A phenylalanine on a loop lies in the middle of this site on an antibiotic biosynthesis monooxygenase from Verrucomicrobiales, with acidic residues nearby. An 81-residue minibinder lays its β-strands across it.

Target sequence: MIFAKIHYSKPYEEMHDGMLSFLESRFDRVQGGLQCDSWIWIHFGQDKVAVDTFTSMNHEVKSATHGKHVGEVMRALQEKYQVEVYPEPETEAHEAL

Starting binder: GNIVTVAIVPEDKAQEIVSLIRREARGKAQVNVRPLPGGRAIIAIIFKERYEKTANEVLDLLRELHRLMGDSVQVVMERKN

Computed backbone of the complex, before any changes:
């Protein structure tokens, strides 16, 4: 499920380090990398929130599950970034298979 | 905006298929790849909207691969965002 999109004009490669560092300052269990896409994973026990550019040139907030873990990540991001929160989460294509 | 195509392919063919996609895209696409369960991989191909002609050529390549390989190669999403 895709819950939100983060708006910025710079290439996501330039946004990656700042966004990763910010999320590391707010959450305990963060990992990330910059290969083809920028990906940042935030772990909440068995749940994960992904903040990545896998299907967009701008970071999207993704989770397999609904819950407070998604809300916490989105609220944190809203303190520093322009976040468009979707009224209804979008289904990812591989989730429909 | 952007043009996004997503395909699911066999993991053991993923690098070969990515190479074909990158050649067809002529450096105009961001190509992202991740493993999926069950010996599969997911490929996302992202073009800026101005490259719609090239994005359609990549889509045609993937449709040809689907004809040749059947359901093991599937285009599962096409969107503009």
């Amino acid at each position: 499920m895709i819950f939100a999109k983060i708006h910025y004009s710079k290439p996501y490669e330039e946004m990656h380090d700042g966004m990763l560092s910010f999320l590391e300052s707010r959450f305990d269990r963060v990992q990330g990398g910059l290969q083809c896409d920028s990906w940042i994973w935030i772990h909440f026990g068995q749940d994960k929130v992904a903040v990545d550019t896998f299907t967009s040139m701008n970071h999207e907030v993704k989770s397999a599950t609904h819950g407070k873990h998604v809300g916490e990540v989105m609220r944190a991001l809203q303190e520093k970034y322009q976040v468009e929160v979707y009224p209804e989460p979008e289904t990812e294509a591989h989730e429909a298979l | 905006g952007n043009i996004v195509t997503v395909a699911i392919v066999p993991e053991d063919k993923a690098q070969e298929i990515v190479s074909l996609i990158r050649r067809e895209a002529r450096g105009k696409a961001q190509v992202n790849v991740r493993p999926l369960p069950g010996g599969r991989a997911i490929i996302a191909i992202i073009f800026k909207e101005r490259y719609e002609k090239t994005a359609n050529e990549v889509l045609d390549l993937l449709r040809e691969l689907h004809r040749l390989m059947g359901d093991s190669v599937q285009v599962v999403m096409e969107r503009k965002n």

Every structure and outcome here is a computed prediction, and none has been tested experimentally. Each step mutates the baseline, the best design so far, and its mutations are kept only if the variant ranks higher.

## Step 1: N32I and R34M

Binder N32 hydrogen-bonds to the backbone of target T53 and F54, the central phenylalanine. Binder R34 lies against F54 and forms salt bridges with target D37 and D52. With both made hydrophobic, the design ranks far lower and has no reliable binding pose. Neither new side chain can supply those polar bonds, which is the likely cause.

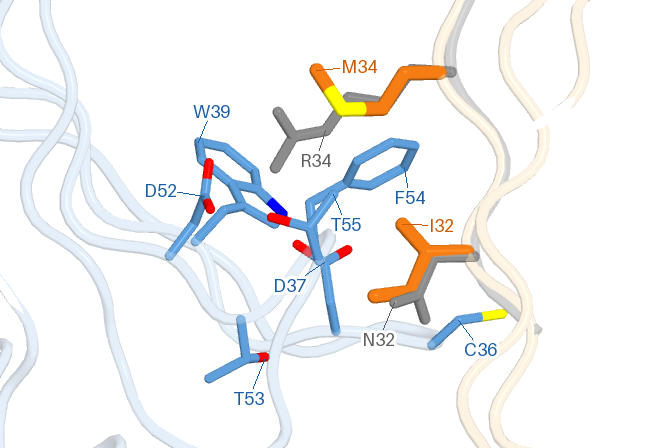
N32I and R34M overlaid on the baseline pose, with old side chains gray, new ones orange and target residues, including D37, D52, T53 and F54, blue. Throughout, dashed lines are the polar contacts of just the one model drawn; the description keeps to bonds found in a majority of the models.

## Step 2: V31L and R34A

Binder V31 only grazes target C36, while R34 pairs with the target's aspartates. Predicted binding is greatly reduced, and no convincing complex emerges. Losing the arginine's charge is the common thread with step 1, though L31 may contribute.

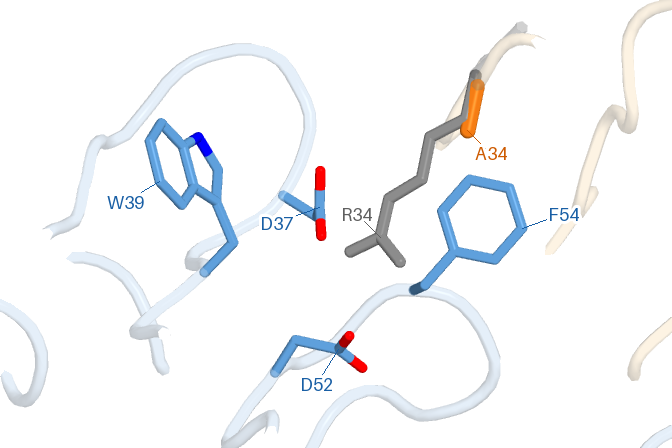
R34A overlaid on the baseline pose, beside target D37, W39, D52 and F54.

## Step 3: V33T and R34Y

Threonine replaces binder V33, which brushes target F54, and tyrosine replaces the salt-bridging R34. The variant comes out far behind, with its placement uncertain. An aromatic ring seems a poor substitute for a positive charge beside the aspartates, although V33T is not tested separately.

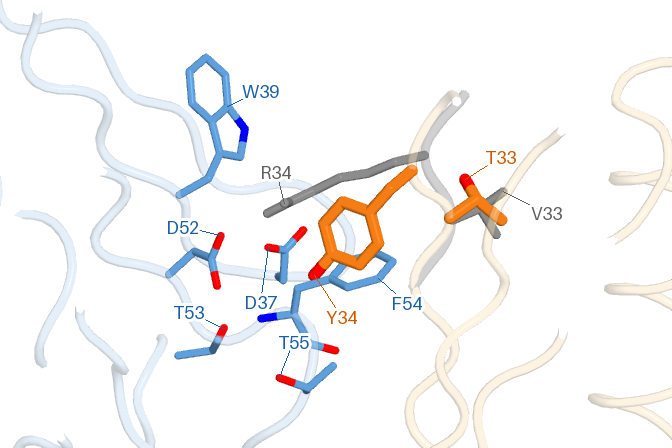
R34Y and V33T overlaid on the baseline pose, near target D37, D52 and F54.

## Step 4: Q30K and R79S

Binder Q30 rests on target Y12 and M57, hydrogen-bonding to Y12 and the C36 backbone. Binder R79 bonds to the target's T55 backbone and pairs with its E60 and E90. Together the mutations are predicted to improve binding, and both join the baseline.

K30 stays against Y12 and M57 and gains a salt bridge to target E13. S79 makes no lasting contact, but binder K80 takes over E60, and binder N81 forms a backbone hydrogen bond with target K5. These new pairings plausibly outweigh those given up.

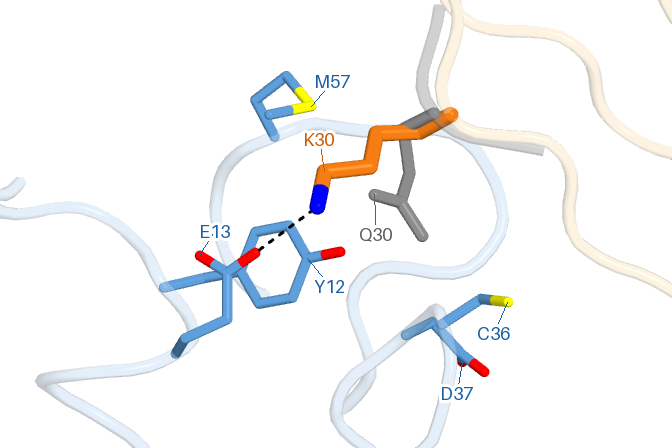
Q30K among target Y12, E13, C36, D37 and M57.

## Step 5: K30R and R67K

Binder K30 touches target Y12, E13 and M57, whereas R67, on the binder's second helix, has no stable partner in the target. This pair ranks worse. R30 keeps the lysine's contacts and adds a hydrogen bond to Y12, but binder K80 and N81 lose their links to target E60 and K5. Those distant losses may explain the drop, which cannot be assigned to either mutation.

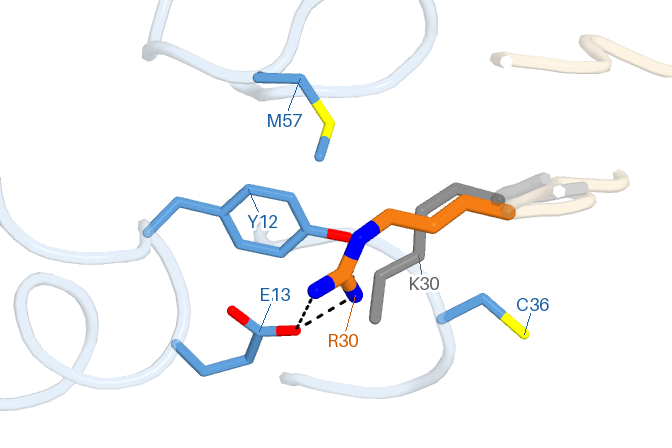
K30R with target Y12, E13, C36 and M57.

## Step 6: R34S and I46L

Serine replaces binder R34, the partner of target D37 and D52, and leucine replaces binder I46, which covers target T55, S56 and M57. The design ranks far worse and finds no dependable pose. The missing salt bridges are again a likely cause, and altered branching at 46 could add to it.

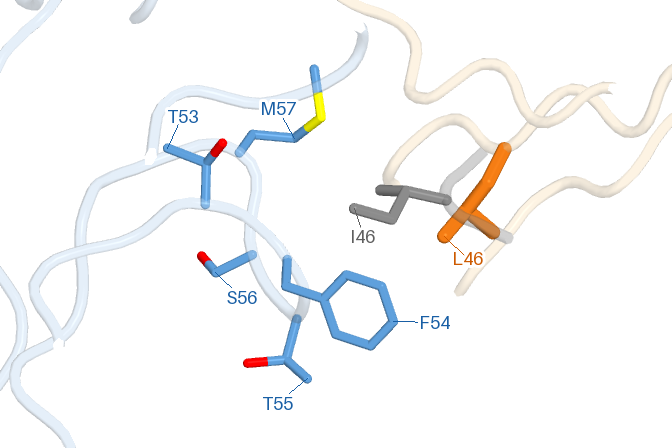
I46L against the target loop from T53 to M57.

## Step 7: V31I and I46Y

Two binder residues grow: V31, at the fringe of target C36, and I46, seated on target T55 to M57. Predicted binding falls sharply, leaving no trustworthy pose even with R34 present. Tyrosine may be too bulky to fit against the loop, though an effect of V31I cannot be excluded.

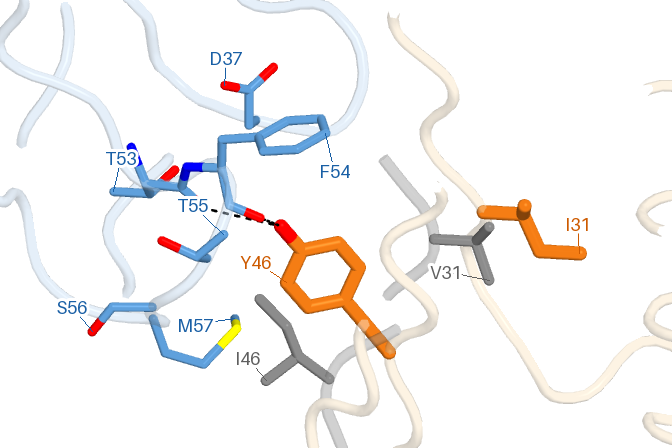
I46Y and V31I with target D37 and T53 to M57.

## Step 8: I42V and K80R

Binder I42 contacts target F54 and H94, and binder K80 pairs with target E60. The variant comes out behind in the prediction. V42 still reaches both rings, but R80 holds no steady contact, and binder R34 now lies near the like charge of target K62. Thinner packing and the lost salt bridge may both count.

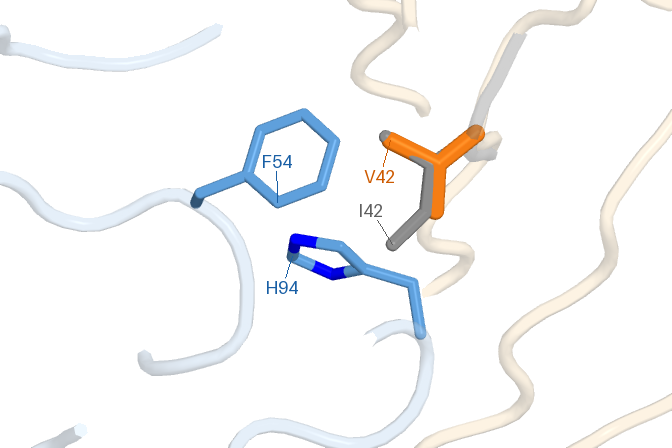
I42V beside target F54 and H94.

## Step 9: L36Y and K80R

Binder L36, which leans on target H94, becomes tyrosine, while K80, the partner of target E60, again becomes arginine. The combination ranks higher and is the new baseline.

R80 now bridges to target E60 and E92. Y36 has no persistent contact, but binder V6 moves onto H94 and binder N32 meets target C36. Arginine's broad charged group plausibly suits the paired glutamates, yet step 8 shows that it does not engage them in every setting.

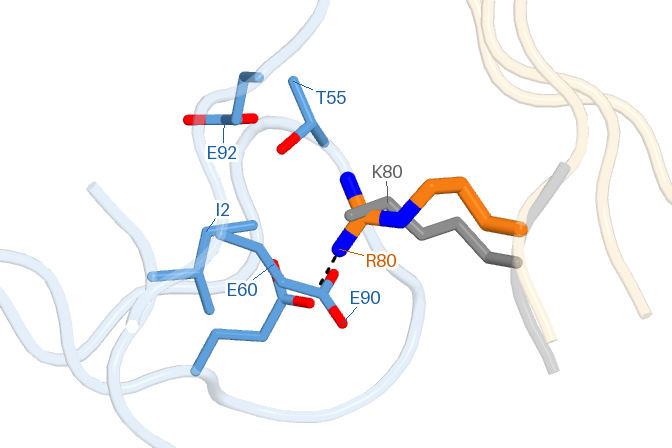
K80R near target T55, E60, E90 and E92.

## Step 10: A44L and E78G

Binder A44 sits against target F54, and binder E78 against target A93. These mutations are predicted to impair binding severely, and no clear pose remains. Leucine may crowd the phenylalanine, while glycine may loosen the binder's fourth strand; either could be responsible.

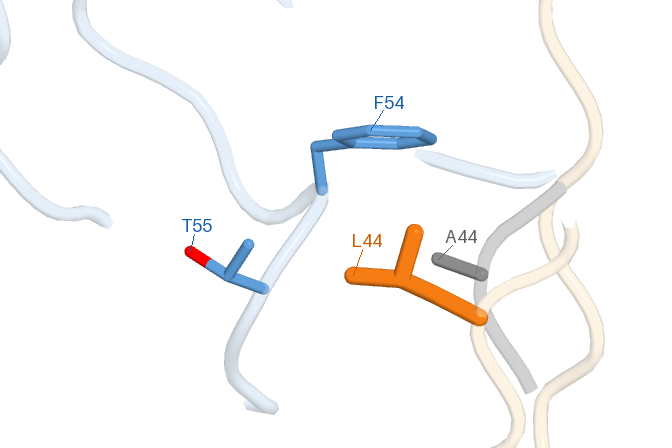
A44L next to target F54 and T55.

## Step 11: I42L and A44G

Binder I42 and A44 both touch target F54, with I42 also reaching target H94. The result ranks far lower. L42 retains only F54, G44 scarcely reaches it, and binder Y36 picks up H94. Removing alanine's methyl group probably leaves a gap over the ring and makes the strand more flexible.

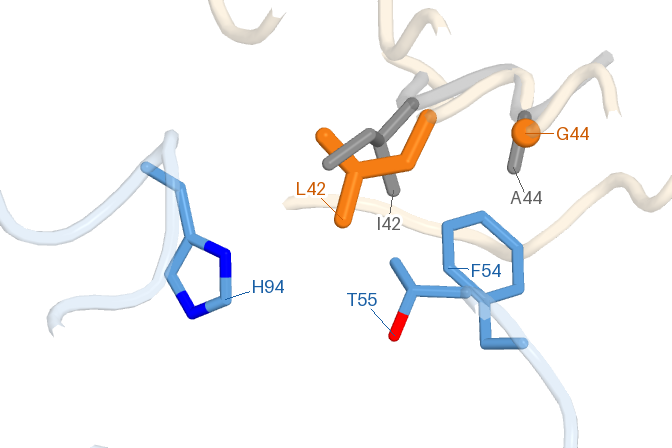
I42L and A44G with target F54, T55 and H94.

## Step 12: I42L and R80K

Binder I42, on target F54 and H94, again becomes leucine, and R80, paired with target E60 and E92, returns to lysine. Predicted binding is essentially unchanged, so the baseline stays. L42 touches both rings, while K80 keeps E60 and trades E92 for hydrogen bonds to target T55. Leucine's apparent acceptability here points to A44G as the main problem in step 11.

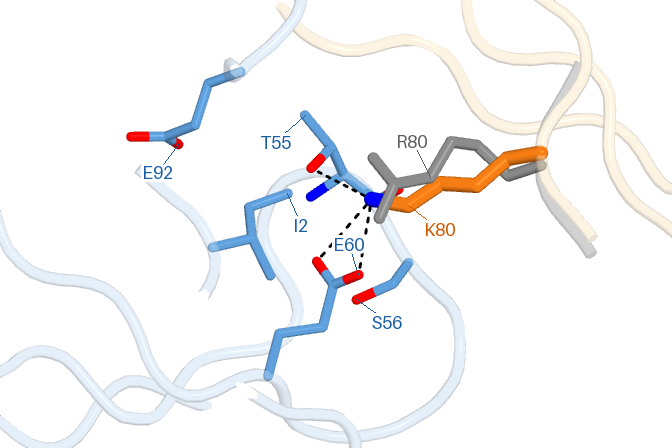
R80K near target T55, S56, E60 and E92.

## Step 13: N2M and K30R

Binder N2 only skims target M57. Binder K30, in this baseline, contacts target Y12, E13, C36 and M57. The variant comes out ahead, and both mutations are carried forward.

M2 settles against M57, R30 keeps Y12, E13 and M57, and binder R80 gains a hydrogen bond to the target's T55 backbone. Since K30R was part of a lower-ranked pair in step 5, the nonpolar contact between methionines is the likelier source of the gain.

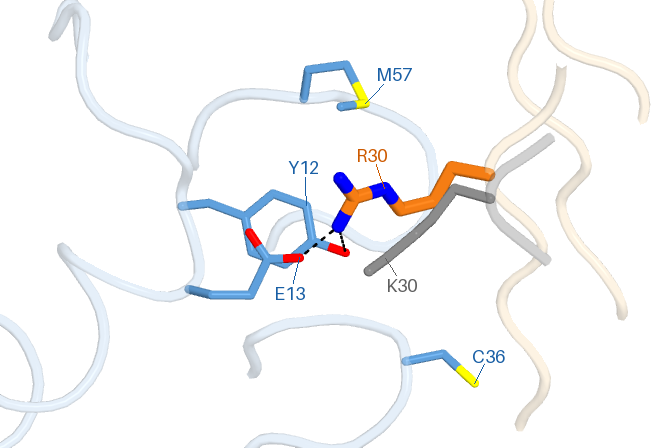
K30R alongside target Y12, E13, C36 and M57.

## Step 14: M2N and E64S

Binder M2, lying on target M57, reverts to asparagine, and E64, a binder helix residue without steady target contact, becomes serine. Predicted binding is reduced. N2 hardly meets M57, and binder R80 loses its hydrogen bonds to target T55. This supports a role for methionine, although E64S could share the blame.

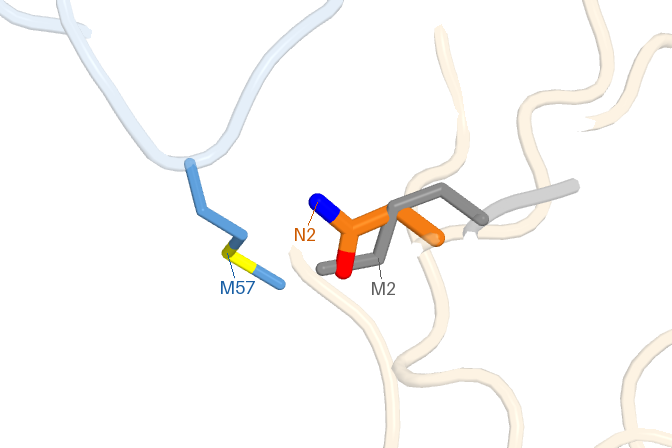
M2N beside target M57.

## Step 15: T5I and E64S

Neither T5, on the binder's first strand, nor its helical E64 consistently touches the target. The design ranks far worse. The new residues also stay out of contact, but binder V6 and V76 leave target H94, and binder N32 loses its bond to the target's D37 backbone. An indirect shift in the sheet is possible, but the contacts give no firm explanation.

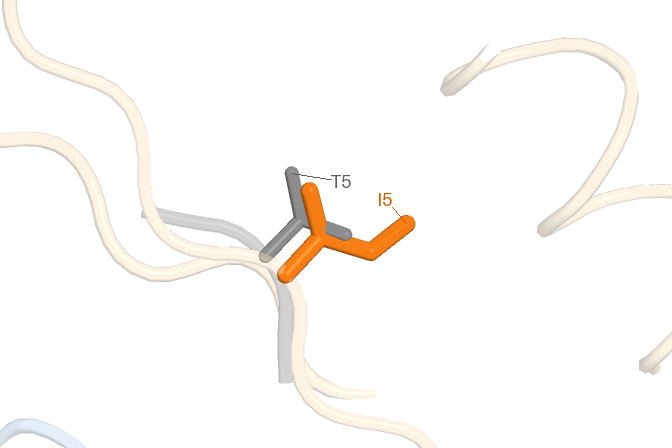
T5I, with no target residue close enough to draw.

## Step 16: M2N and T5I

This step combines replacement of binder M2, which contacts target M57, with that of the noncontacting T5. It comes out far behind. N2 makes only glancing contact, I5 makes none, and binder V76 and R80 lose target H94 and the T55 backbone, respectively. Both T5I variants fare worse than the M2N and E64S pair, suggesting that isoleucine here is especially costly.

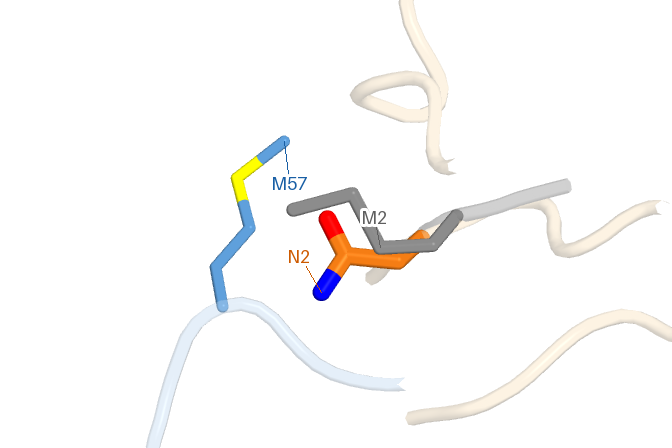
M2N shown with target M57.

## Step 17: Q15P and H66K

Binder Q15 and H66 lie on the first and second helices, without sustained target contact. The variant ranks about level with the baseline and is not adopted. Neither new residue engages the target, which may be why even proline, usually disruptive in a helix, makes little difference.

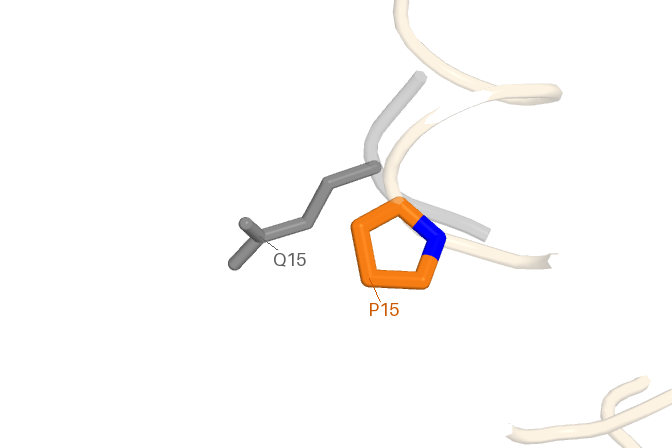
Q15P, with no target residue within drawing distance.

## The resulting design

The best design is the one from step 13, which ranks far above the start in the prediction. It carries N2M, Q30R, L36Y, R79S and K80R.

Final binder: GMIVTVAIVPEDKAQEIVSLIRREARGKARVNVRPYPGGRAIIAIIFKERYEKTANEVLDLLRELHRLMGDSVQVVMESRN

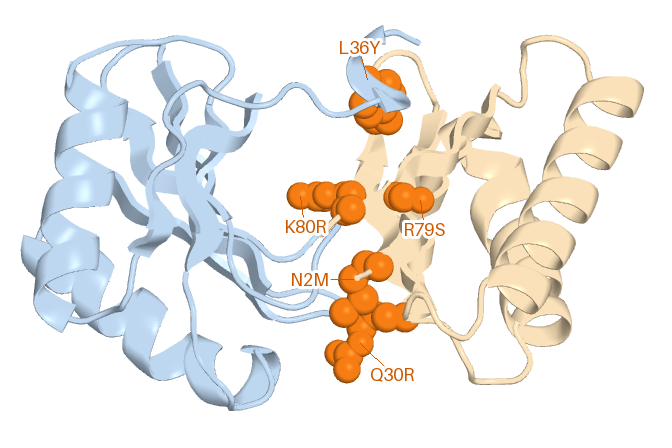
The final complex, with the target pale blue, the binder pale orange and side chains that differ from the start as orange spheres.

## What this target wants

The predictions favor a sheet that fits closely around target F54. On the binder, that means alanine at 44, isoleucine or leucine at 42, and isoleucine at 46 along target T55 to M57. Beside these, binder N32 bonds to the target's backbone and R34 pairs with target D37 and D52. Every variant lacking R34 ranks far lower, though each carries a second mutation.

Around this center, the predictions favor positive side chains facing the target's glutamates: lysine or arginine at binder 30 for E13, and at binder 80 for E60, where arginine can also reach E92. Nonpolar contacts complete the interface, with binder M2 on target M57, V4 on target T55, and V6, I8 and V76 on the target's H94 and L97 patch.

The changes to avoid, as far as paired mutations can show, are removing the charge at binder 34, putting leucine or glycine at 44, adding a bulky ring at 46, and placing isoleucine at 5, a position that appears to matter without steadily touching the target.